# Side-chain edits in a nanobody designed against SgrR

The target was the SgrR N-terminal HTH domain-containing protein of Vibrio breoganii: MKPVKLVRFFARLEPYAVHEENAVLLDEVSELLYTTTCYARTLLSDMQKNGWLHWTPKTGRNQRSILKKLYSEADIRRQIAIDFISQKQFEEALEVLQDNQ

The starting binder was a nanobody (VHH): EVQLVESGGGTVQPGGSLRLSCEVSGTTFSIVAMGWDRQAPGKQRELVATIYRGDYTKYADSVKGRFAISRDKDKNTVYLEMNNLKPEDTAVYYCDVRRFGFATLKRYDSWGQGTQVTVSS

Computed backbone of the complex, before any changes:
Amino acid sequence: MKPVKLVRFFARLEPYAVHEENAVLLDEVSELLYTTTCYARTLLSDMQKNGWLHWTPKTGRNQRSILKKLYSEADIRRQIAIDFISQKQFEEALEVLQDNQ
Amino acid sequence: EVQLVESGGGTVQPGGSLRLSCEVSGTTFSIVAMGWDRQAPGKQRELVATIYRGDYTKYADSVKGRFAISRDKDKNTVYLEMNNLKPEDTAVYYCDVRRFGFATLKRYDSWGQGTQVTVSS
Repeated sequence: MKPVKLVRFFARLEPYAVHEENAVLLDEVSELLYTTTCYARTLLSDMQKNGWLHWTPKTGRNQRSILKKLYSEADIRRQIAIDFISQKQFEEALEVLQDNQ
Repeated sequence: EVQLVESGGGTVQPGGSLRLSCEVSGTTFSIVAMGWDRQAPGKQRELVATIYRGDYTKYADSVKGRFAISRDKDKNTVYLEMNNLKPEDTAVYYCDVRRFGFATLKRYDSWGQGTQVTVSS
């Protein structure tokens, strides 16, 4: 997956990952991401592995989870661009900074 | 290339305190988490404490309430304050650093050489 595509998914979740009282169901996450619950779970796992957010999943289907962002969307886009610039991939850096979703 | 410099280990009596520190340098990748693992003789390495960006922290159950992890954002330095130390805390403590390449979506984990903590009467 391209980094900018994963950032677009993160941007949809960011408003709901600010306060600890913003507990969410996986079905609500899938709706916010316009995807299936299976793929929503994959995306949350990837974002947590990347260190972009912390996700405390609960066992059971009707259990709410807490999302805590560890980066803002703007910070993530800036870091992607810095990494592309360091590799002299200037077109890719510009693309991520100009991406409006 | 990445350098982890650990300090603060030593020998203390039960109930004593120690402060570990680890300074990280020599990396262009973003540091997304810093922490401490430990390994006692004959035991598997275990996670002790982790601090994430935004100062979110996690602890092993065996150290909750006794240990406190913190960091200095300006120096890429992580600290572990260990209070009310017990003989069971005797181990080699390793600084760990999790780095992330945002352009590649790859994670890079690194560990220090370790510092000995001994709790004995």

The site combined target helices bearing Pro3, Leu6, Asn50 and the stretch from Asp75 to Phe84 with a strand bearing His54 and loops bearing Trp52, Leu70 and Tyr71. The binder's CDR3 lay against the helices and Trp52, while CDR2 mainly met His54, Leu70 and Tyr71. Numbering is sequential along each chain, rather than by an antibody scheme.

All structures and effects on binding were computed, with each verdict reflecting a prediction of the interface rather than a measurement. Each candidate was an edited copy of the reference, the best design up to that point.

## Tyrosine in place of Ala103

The binder's Ala103, in CDR3, touched target Asp83 and Phe84, and its backbone hydrogen-bonded to Asp83. With tyrosine there, the candidate ranked worse and could not be placed reliably on the target. The ring may have been too large for the space beside the helix.

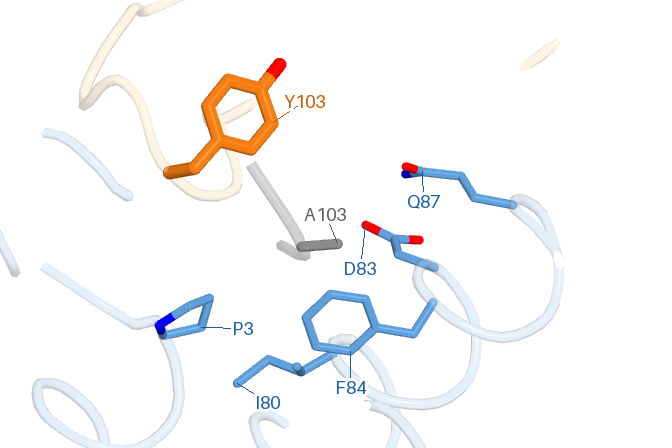
Tyrosine (orange) in place of Ala103 (gray), overlaid on the earlier pose, with target Asp83 and Phe84 among the residues in blue. Throughout, dashed lines are the polar contacts of just the one model drawn; some don't hold up in repeat predictions, and the text doesn't count them.

## Leucine in place of Ala103

Leucine offered an aliphatic side chain against the same target pair, Asp83 and Phe84. This edit was also computed to be unfavorable, again without a dependable pose. Although leucine could in principle pack against phenylalanine, the two results suggested that room was limited.

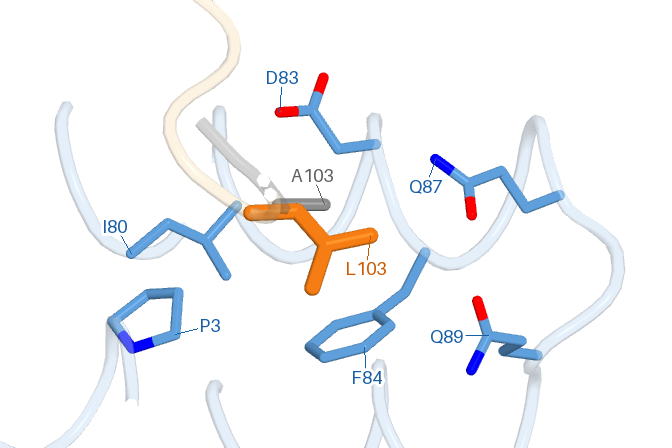
Leucine in place of Ala103, near target Ile80, Asp83 and Phe84.

## Phenylalanine in place of Arg53

In CDR2, Arg53 rested on target Tyr71 and formed a salt bridge with Asp75, but also lay near the target's positive Arg78. The phenylalanine candidate ranked better and became the reference. It kept the Tyr71 contact while giving up both charge interactions, so the salt bridge was dispensable. Ring packing or relief of repulsion may have contributed.

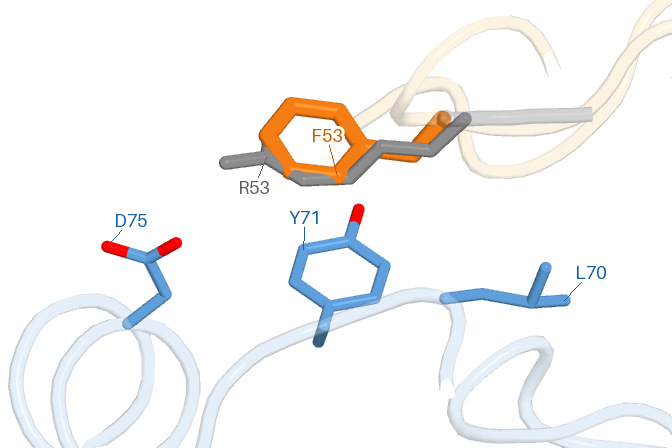
Phenylalanine in place of Arg53, with target Leu70, Tyr71 and Asp75.

## Serine in place of Gly54 and asparagine in place of Gly101

Gly54 in CDR2 had no persistent partner, and Gly101 in CDR3 only grazed target Asp83. Together the edits were computed to be favorable, and both were carried forward. Ser54 packed against target Leu70 and made a hydrogen bond with it between backbones, while Asn101 bonded to target Gln87. Ala103 lost its backbone bond to Asp83. Either new residue, or both, could have supplied the gain.

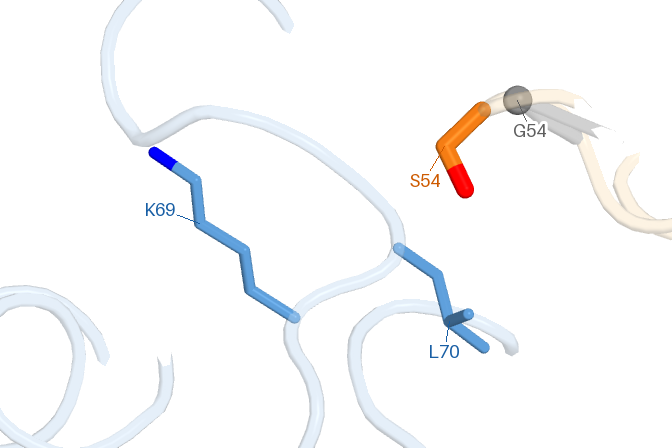
Serine in place of Gly54, beside target Lys69 and Leu70.

## Histidine in place of Phe53 and lysine in place of Asn101

The binder's Phe53 lay on target Tyr71, and Asn101 hydrogen-bonded to Gln87. This candidate ranked about level with the reference, which was retained. His53 still met Tyr71, and Lys101 formed a salt bridge with target Asp83. Ala103 regained its backbone bond, but Ser54 lost its own and Phe102 no longer packed against Asp83. Gains and losses may have cancelled.

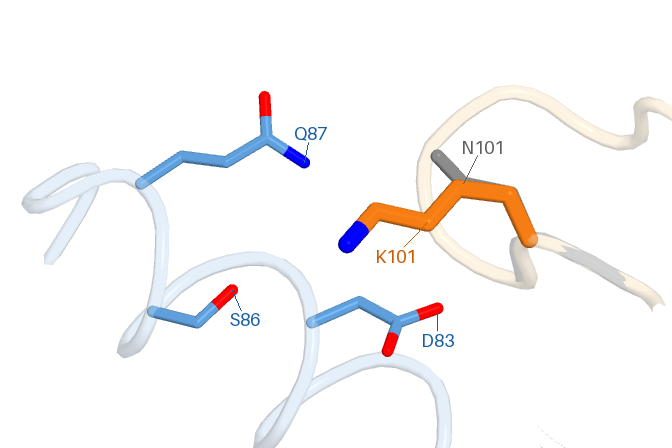
Lysine in place of Asn101, with target Asp83, Ser86 and Gln87.

## Leucine in place of Phe100

Phe100 in CDR3 sat against target Asn50 and Trp52. Leucine ranked far better and was adopted into the reference. It kept both partners, while the binder's Val32 reached Asn50 and its Arg98 hydrogen-bonded to the backbone of target Lys49. The smaller side chain perhaps let the loop settle closer, although Ser54 lost its backbone bond and the binder's Arg107 approached the like-charged Lys49.

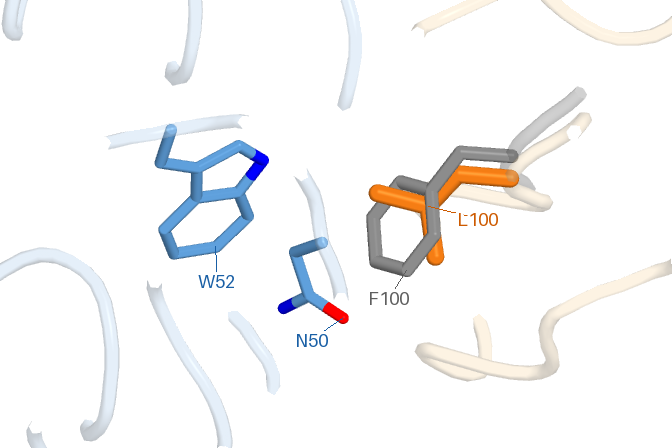
Leucine in place of Phe100, against target Asn50 and Trp52.

## Glycine in place of Phe102 and glutamate in place of Leu105

In CDR3, Phe102 contacted target Trp52, Tyr71, Ile76, Gln79, Ile80 and Asp83, with a backbone bond to Asp83. Leu105 covered target Pro3, Leu6 and Trp52. The pair of edits was computed to be strongly unfavorable, and no trustworthy pose emerged. Removing a ring and putting charge against a nonpolar patch could each have been responsible.

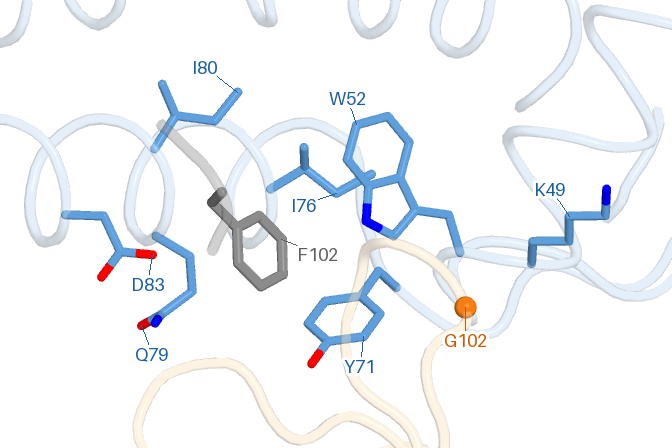
Glycine in place of Phe102, overlaid on the earlier pose, with target Trp52, Tyr71, Ile76 and Ile80.

## Leucine in place of Phe53

Leucine replaced the CDR2 ring that rested on target Tyr71. The candidate ranked far worse. Leu53 still touched Tyr71, and the binder's Tyr52 gained target Gly51, while Phe102 lost Ile76. These modest shifts did not clearly explain so large a decline.

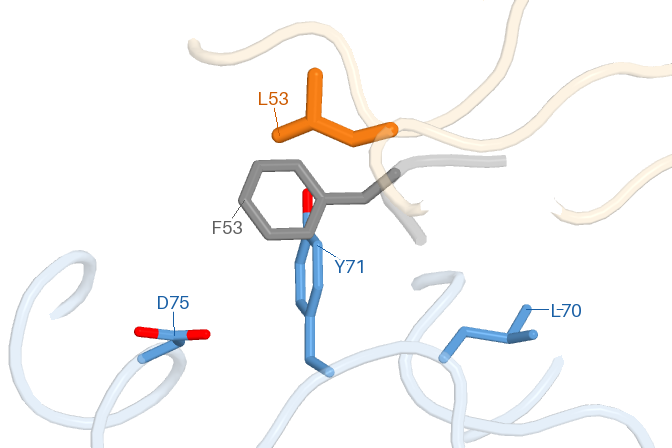
Leucine in place of Phe53, near target Leu70, Tyr71 and Asp75.

## Serine in place of Leu105

Here the binder's Leu105, which lay on target Pro3, Leu6 and Trp52, was changed alone. Serine was computed to be highly unfavorable. It left all those partners and merely brushed target Asn50. A short, polar side chain probably could not cover this hydrophobic patch.

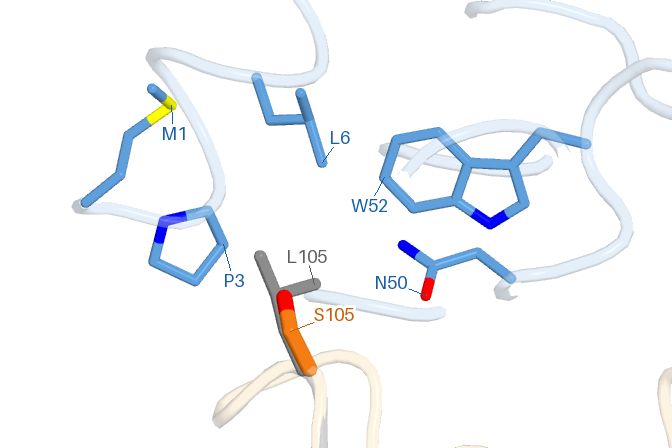
Serine in place of Leu105, with target Pro3, Leu6, Asn50 and Trp52.

## Histidine in place of Val32 and glutamine in place of Arg98

Val32 in CDR1 touched target Asn50 and Tyr71, and Arg98 in CDR3 bonded to the Lys49 backbone. With both replaced, the candidate ranked far below the reference and had no reliable placement. Histidine may have crowded the interface, or glutamine may have been too short to keep the bond.

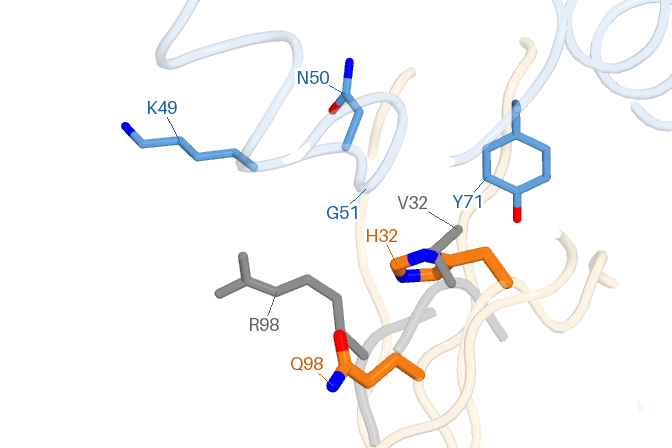
Histidine in place of Val32 and glutamine in place of Arg98, with target Lys49, Asn50 and Tyr71.

## Alanine in place of Val32 and leucine in place of Tyr52

These edits shrank the binder's Val32, against target Asn50 and Tyr71, and its CDR2 Tyr52, against Leu70. The computed effect was very unfavorable, and the pose was uncertain. Thinner packing around the target's loops was a plausible cause, though neither edit was isolated.

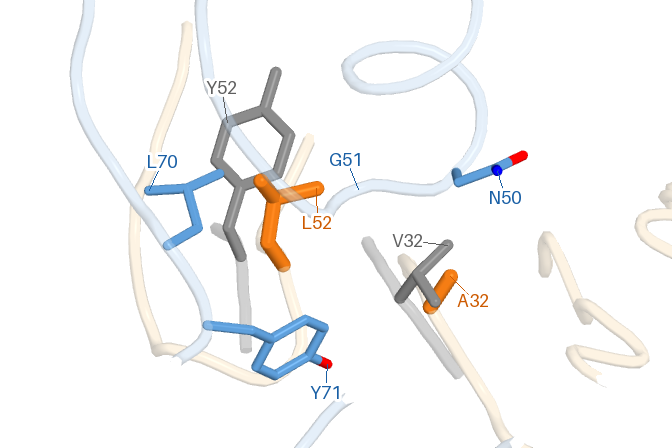
Alanine in place of Val32 and leucine in place of Tyr52, with target Asn50, Leu70 and Tyr71.

## Valine in place of Phe53

Valine put a short, branched side chain where the binder's Phe53 met target Tyr71. The ranking was essentially unchanged, and phenylalanine stayed. Val53 preserved the Tyr71 contact, and binder Tyr52 picked up target Gly51. A ring was therefore not required here, despite the leucine result.

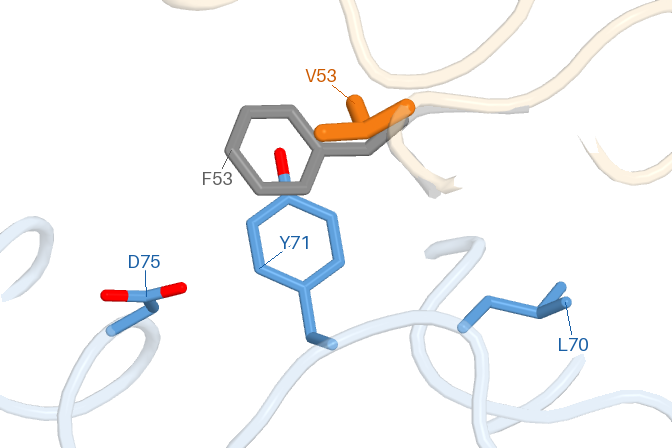
Valine in place of Phe53, beside target Leu70, Tyr71 and Asp75.

## Glycine in place of Arg107

Arg107 in CDR3 hydrogen-bonded to target Asn50 and packed against Lys49, despite their shared positive charge. The glycine candidate ranked worse. Gly107 made no lasting contact, suggesting that arginine's bond and packing had outweighed the repulsion. Glycine might also have loosened the loop.

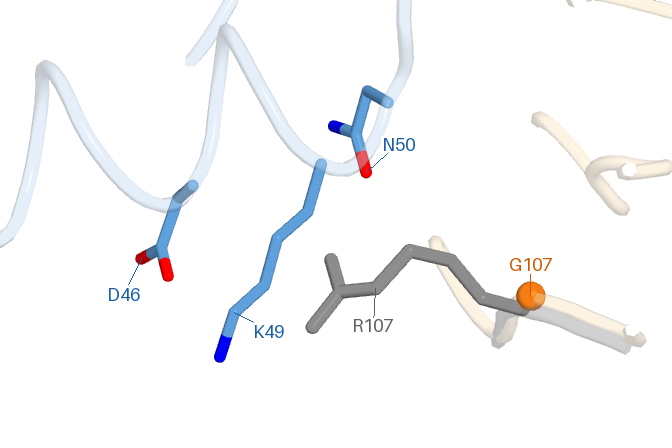
Glycine in place of Arg107, with target Asp46, Lys49 and Asn50.

## Aspartate in place of Tyr56 and glutamate in place of Arg107

Tyr56 in CDR2 spanned target His54, Lys68 and Leu70, while Arg107 met Lys49 and Asn50. Introducing the two acids was computed to be strongly unfavorable. Asp56 scarcely reached His54, and Glu107 only skimmed Lys49. CDR1 also shifted: Val32 lost its packing, Ser30 switched its bond from target Gln79 to Tyr71, and Thr28 and Phe29 met the target helix. Opposite charges near the lysines apparently could not replace the lost packing.

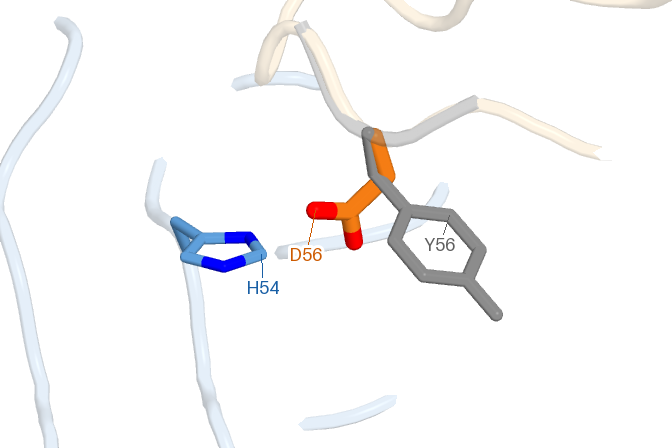
Aspartate in place of Tyr56 near target His54, with the old binder overlaid on the new pose.

## Asparagine in place of Phe102

The binder's Phe102, which bridged target Trp52 and Tyr71 to the helix from Ile76 to Asp83, was now edited alone. Asparagine ranked far worse. It added a hydrogen bond to Asp83 but lost Trp52, Tyr71 and Ile76. The binder's Val32, Arg98 and Leu100 also lost contacts, suggesting that the ring had anchored the surrounding interface.

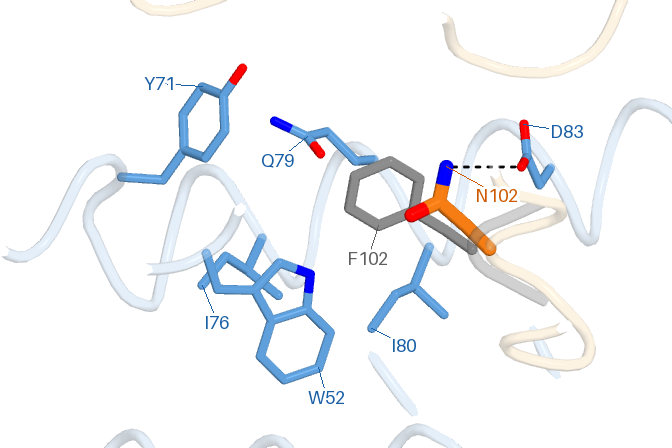
Asparagine in place of Phe102, among target Trp52, Tyr71, Ile76, Ile80 and Asp83.

## Isoleucine in place of Phe53

Isoleucine, slightly larger than valine, replaced the binder's ring on target Tyr71. This edit was computed to be unfavorable. Ile53 retained Tyr71, and binder Tyr52 gained target Gly51, just as with valine. Neither contacts nor a simple size rule accounted for the differing results at this position.

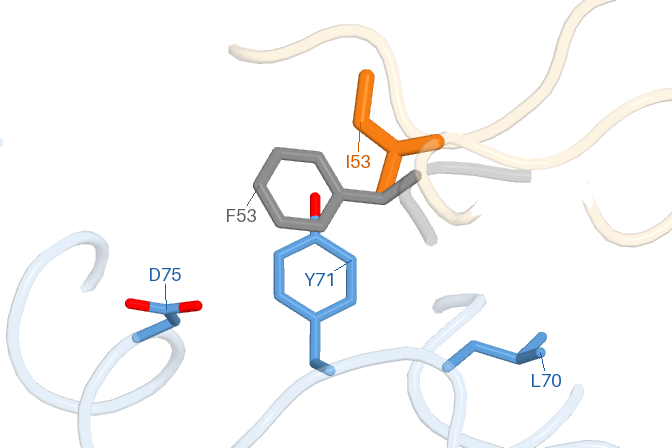
Isoleucine in place of Phe53, with target Leu70, Tyr71 and Asp75.

## Valine in place of Ser54 and tyrosine in place of Leu100

The binder's Ser54 touched target Leu70, and Leu100 lay against Asn50 and Trp52. The doubly edited candidate ranked much worse, with no convincing pose. Restoring a ring at position 100 may have undone the benefit of leucine, but Val54 could also have contributed.

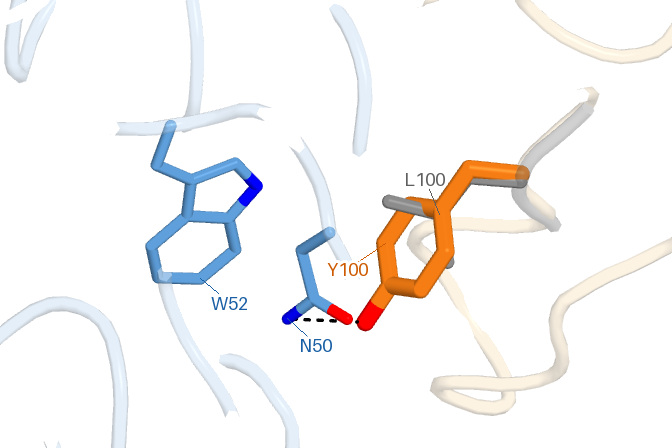
Tyrosine in place of Leu100, near target Asn50 and Trp52.

## Valine in place of Ala103

Valine modestly enlarged the binder's Ala103, which packed against target Asp83 and Phe84. It ranked below the reference. Both contacts survived and binder Ser30 gained packing on target Gln79, but Asn101 lost its bond to Gln87. As with tyrosine and leucine, extra bulk seemed poorly accommodated.

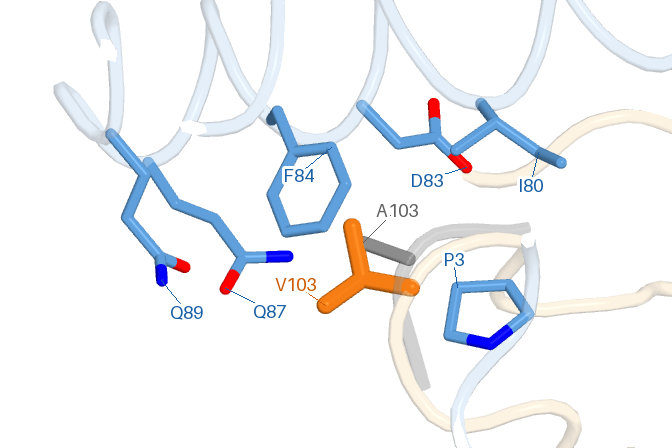
Valine in place of Ala103, beside target Asp83, Phe84 and Gln87.

## The final design and the target's preferences

The best design carried phenylalanine in place of Arg53, serine in place of Gly54, leucine in place of Phe100 and asparagine in place of Gly101. It ranked far better than the start and had a confidently predicted interface.

Its sequence was: EVQLVESGGGTVQPGGSLRLSCEVSGTTFSIVAMGWDRQAPGKQRELVATIYFSDYTKYADSVKGRFAISRDKDKNTVYLEMNNLKPEDTAVYYCDVRRLNFATLKRYDSWGQGTQVTVSS

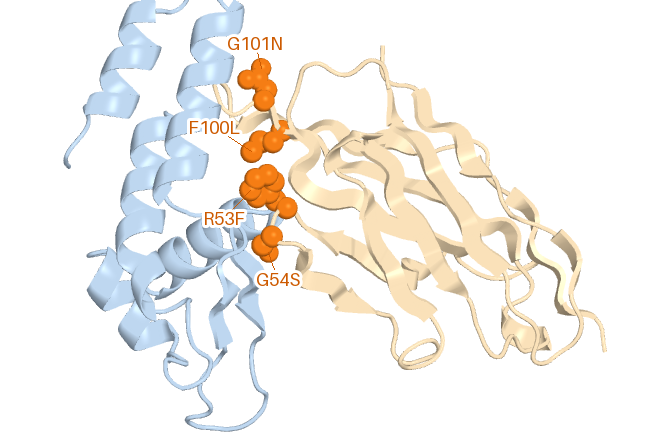
The final complex, with the target pale blue, the binder pale orange and side chains differing from the start as orange spheres.

The predictions favored a hydrophobic CDR3 arranged around target Trp52. The binder's Phe102 supplied a ring reaching Tyr71, Ile76 and Ile80, Leu105 covered Pro3 and Leu6, and position 100 did much better with leucine than phenylalanine. Position 103 favored alanine over every larger residue tried, and Arg107 was worth keeping despite the nearby target Lys49.

In CDR2, phenylalanine or valine at position 53 suited target Tyr71, whereas leucine and isoleucine did not. Support for the binder's small, polar Ser54 and Asn101, compact Val32, aromatic Tyr52 and Tyr56, and backbone-binding Arg98 was less certain, because each was tested only in paired edits. Overall, the predictions argued against polar replacements at binder positions 102 and 105, added bulk at 103, and trading established packing for an apparent charge match.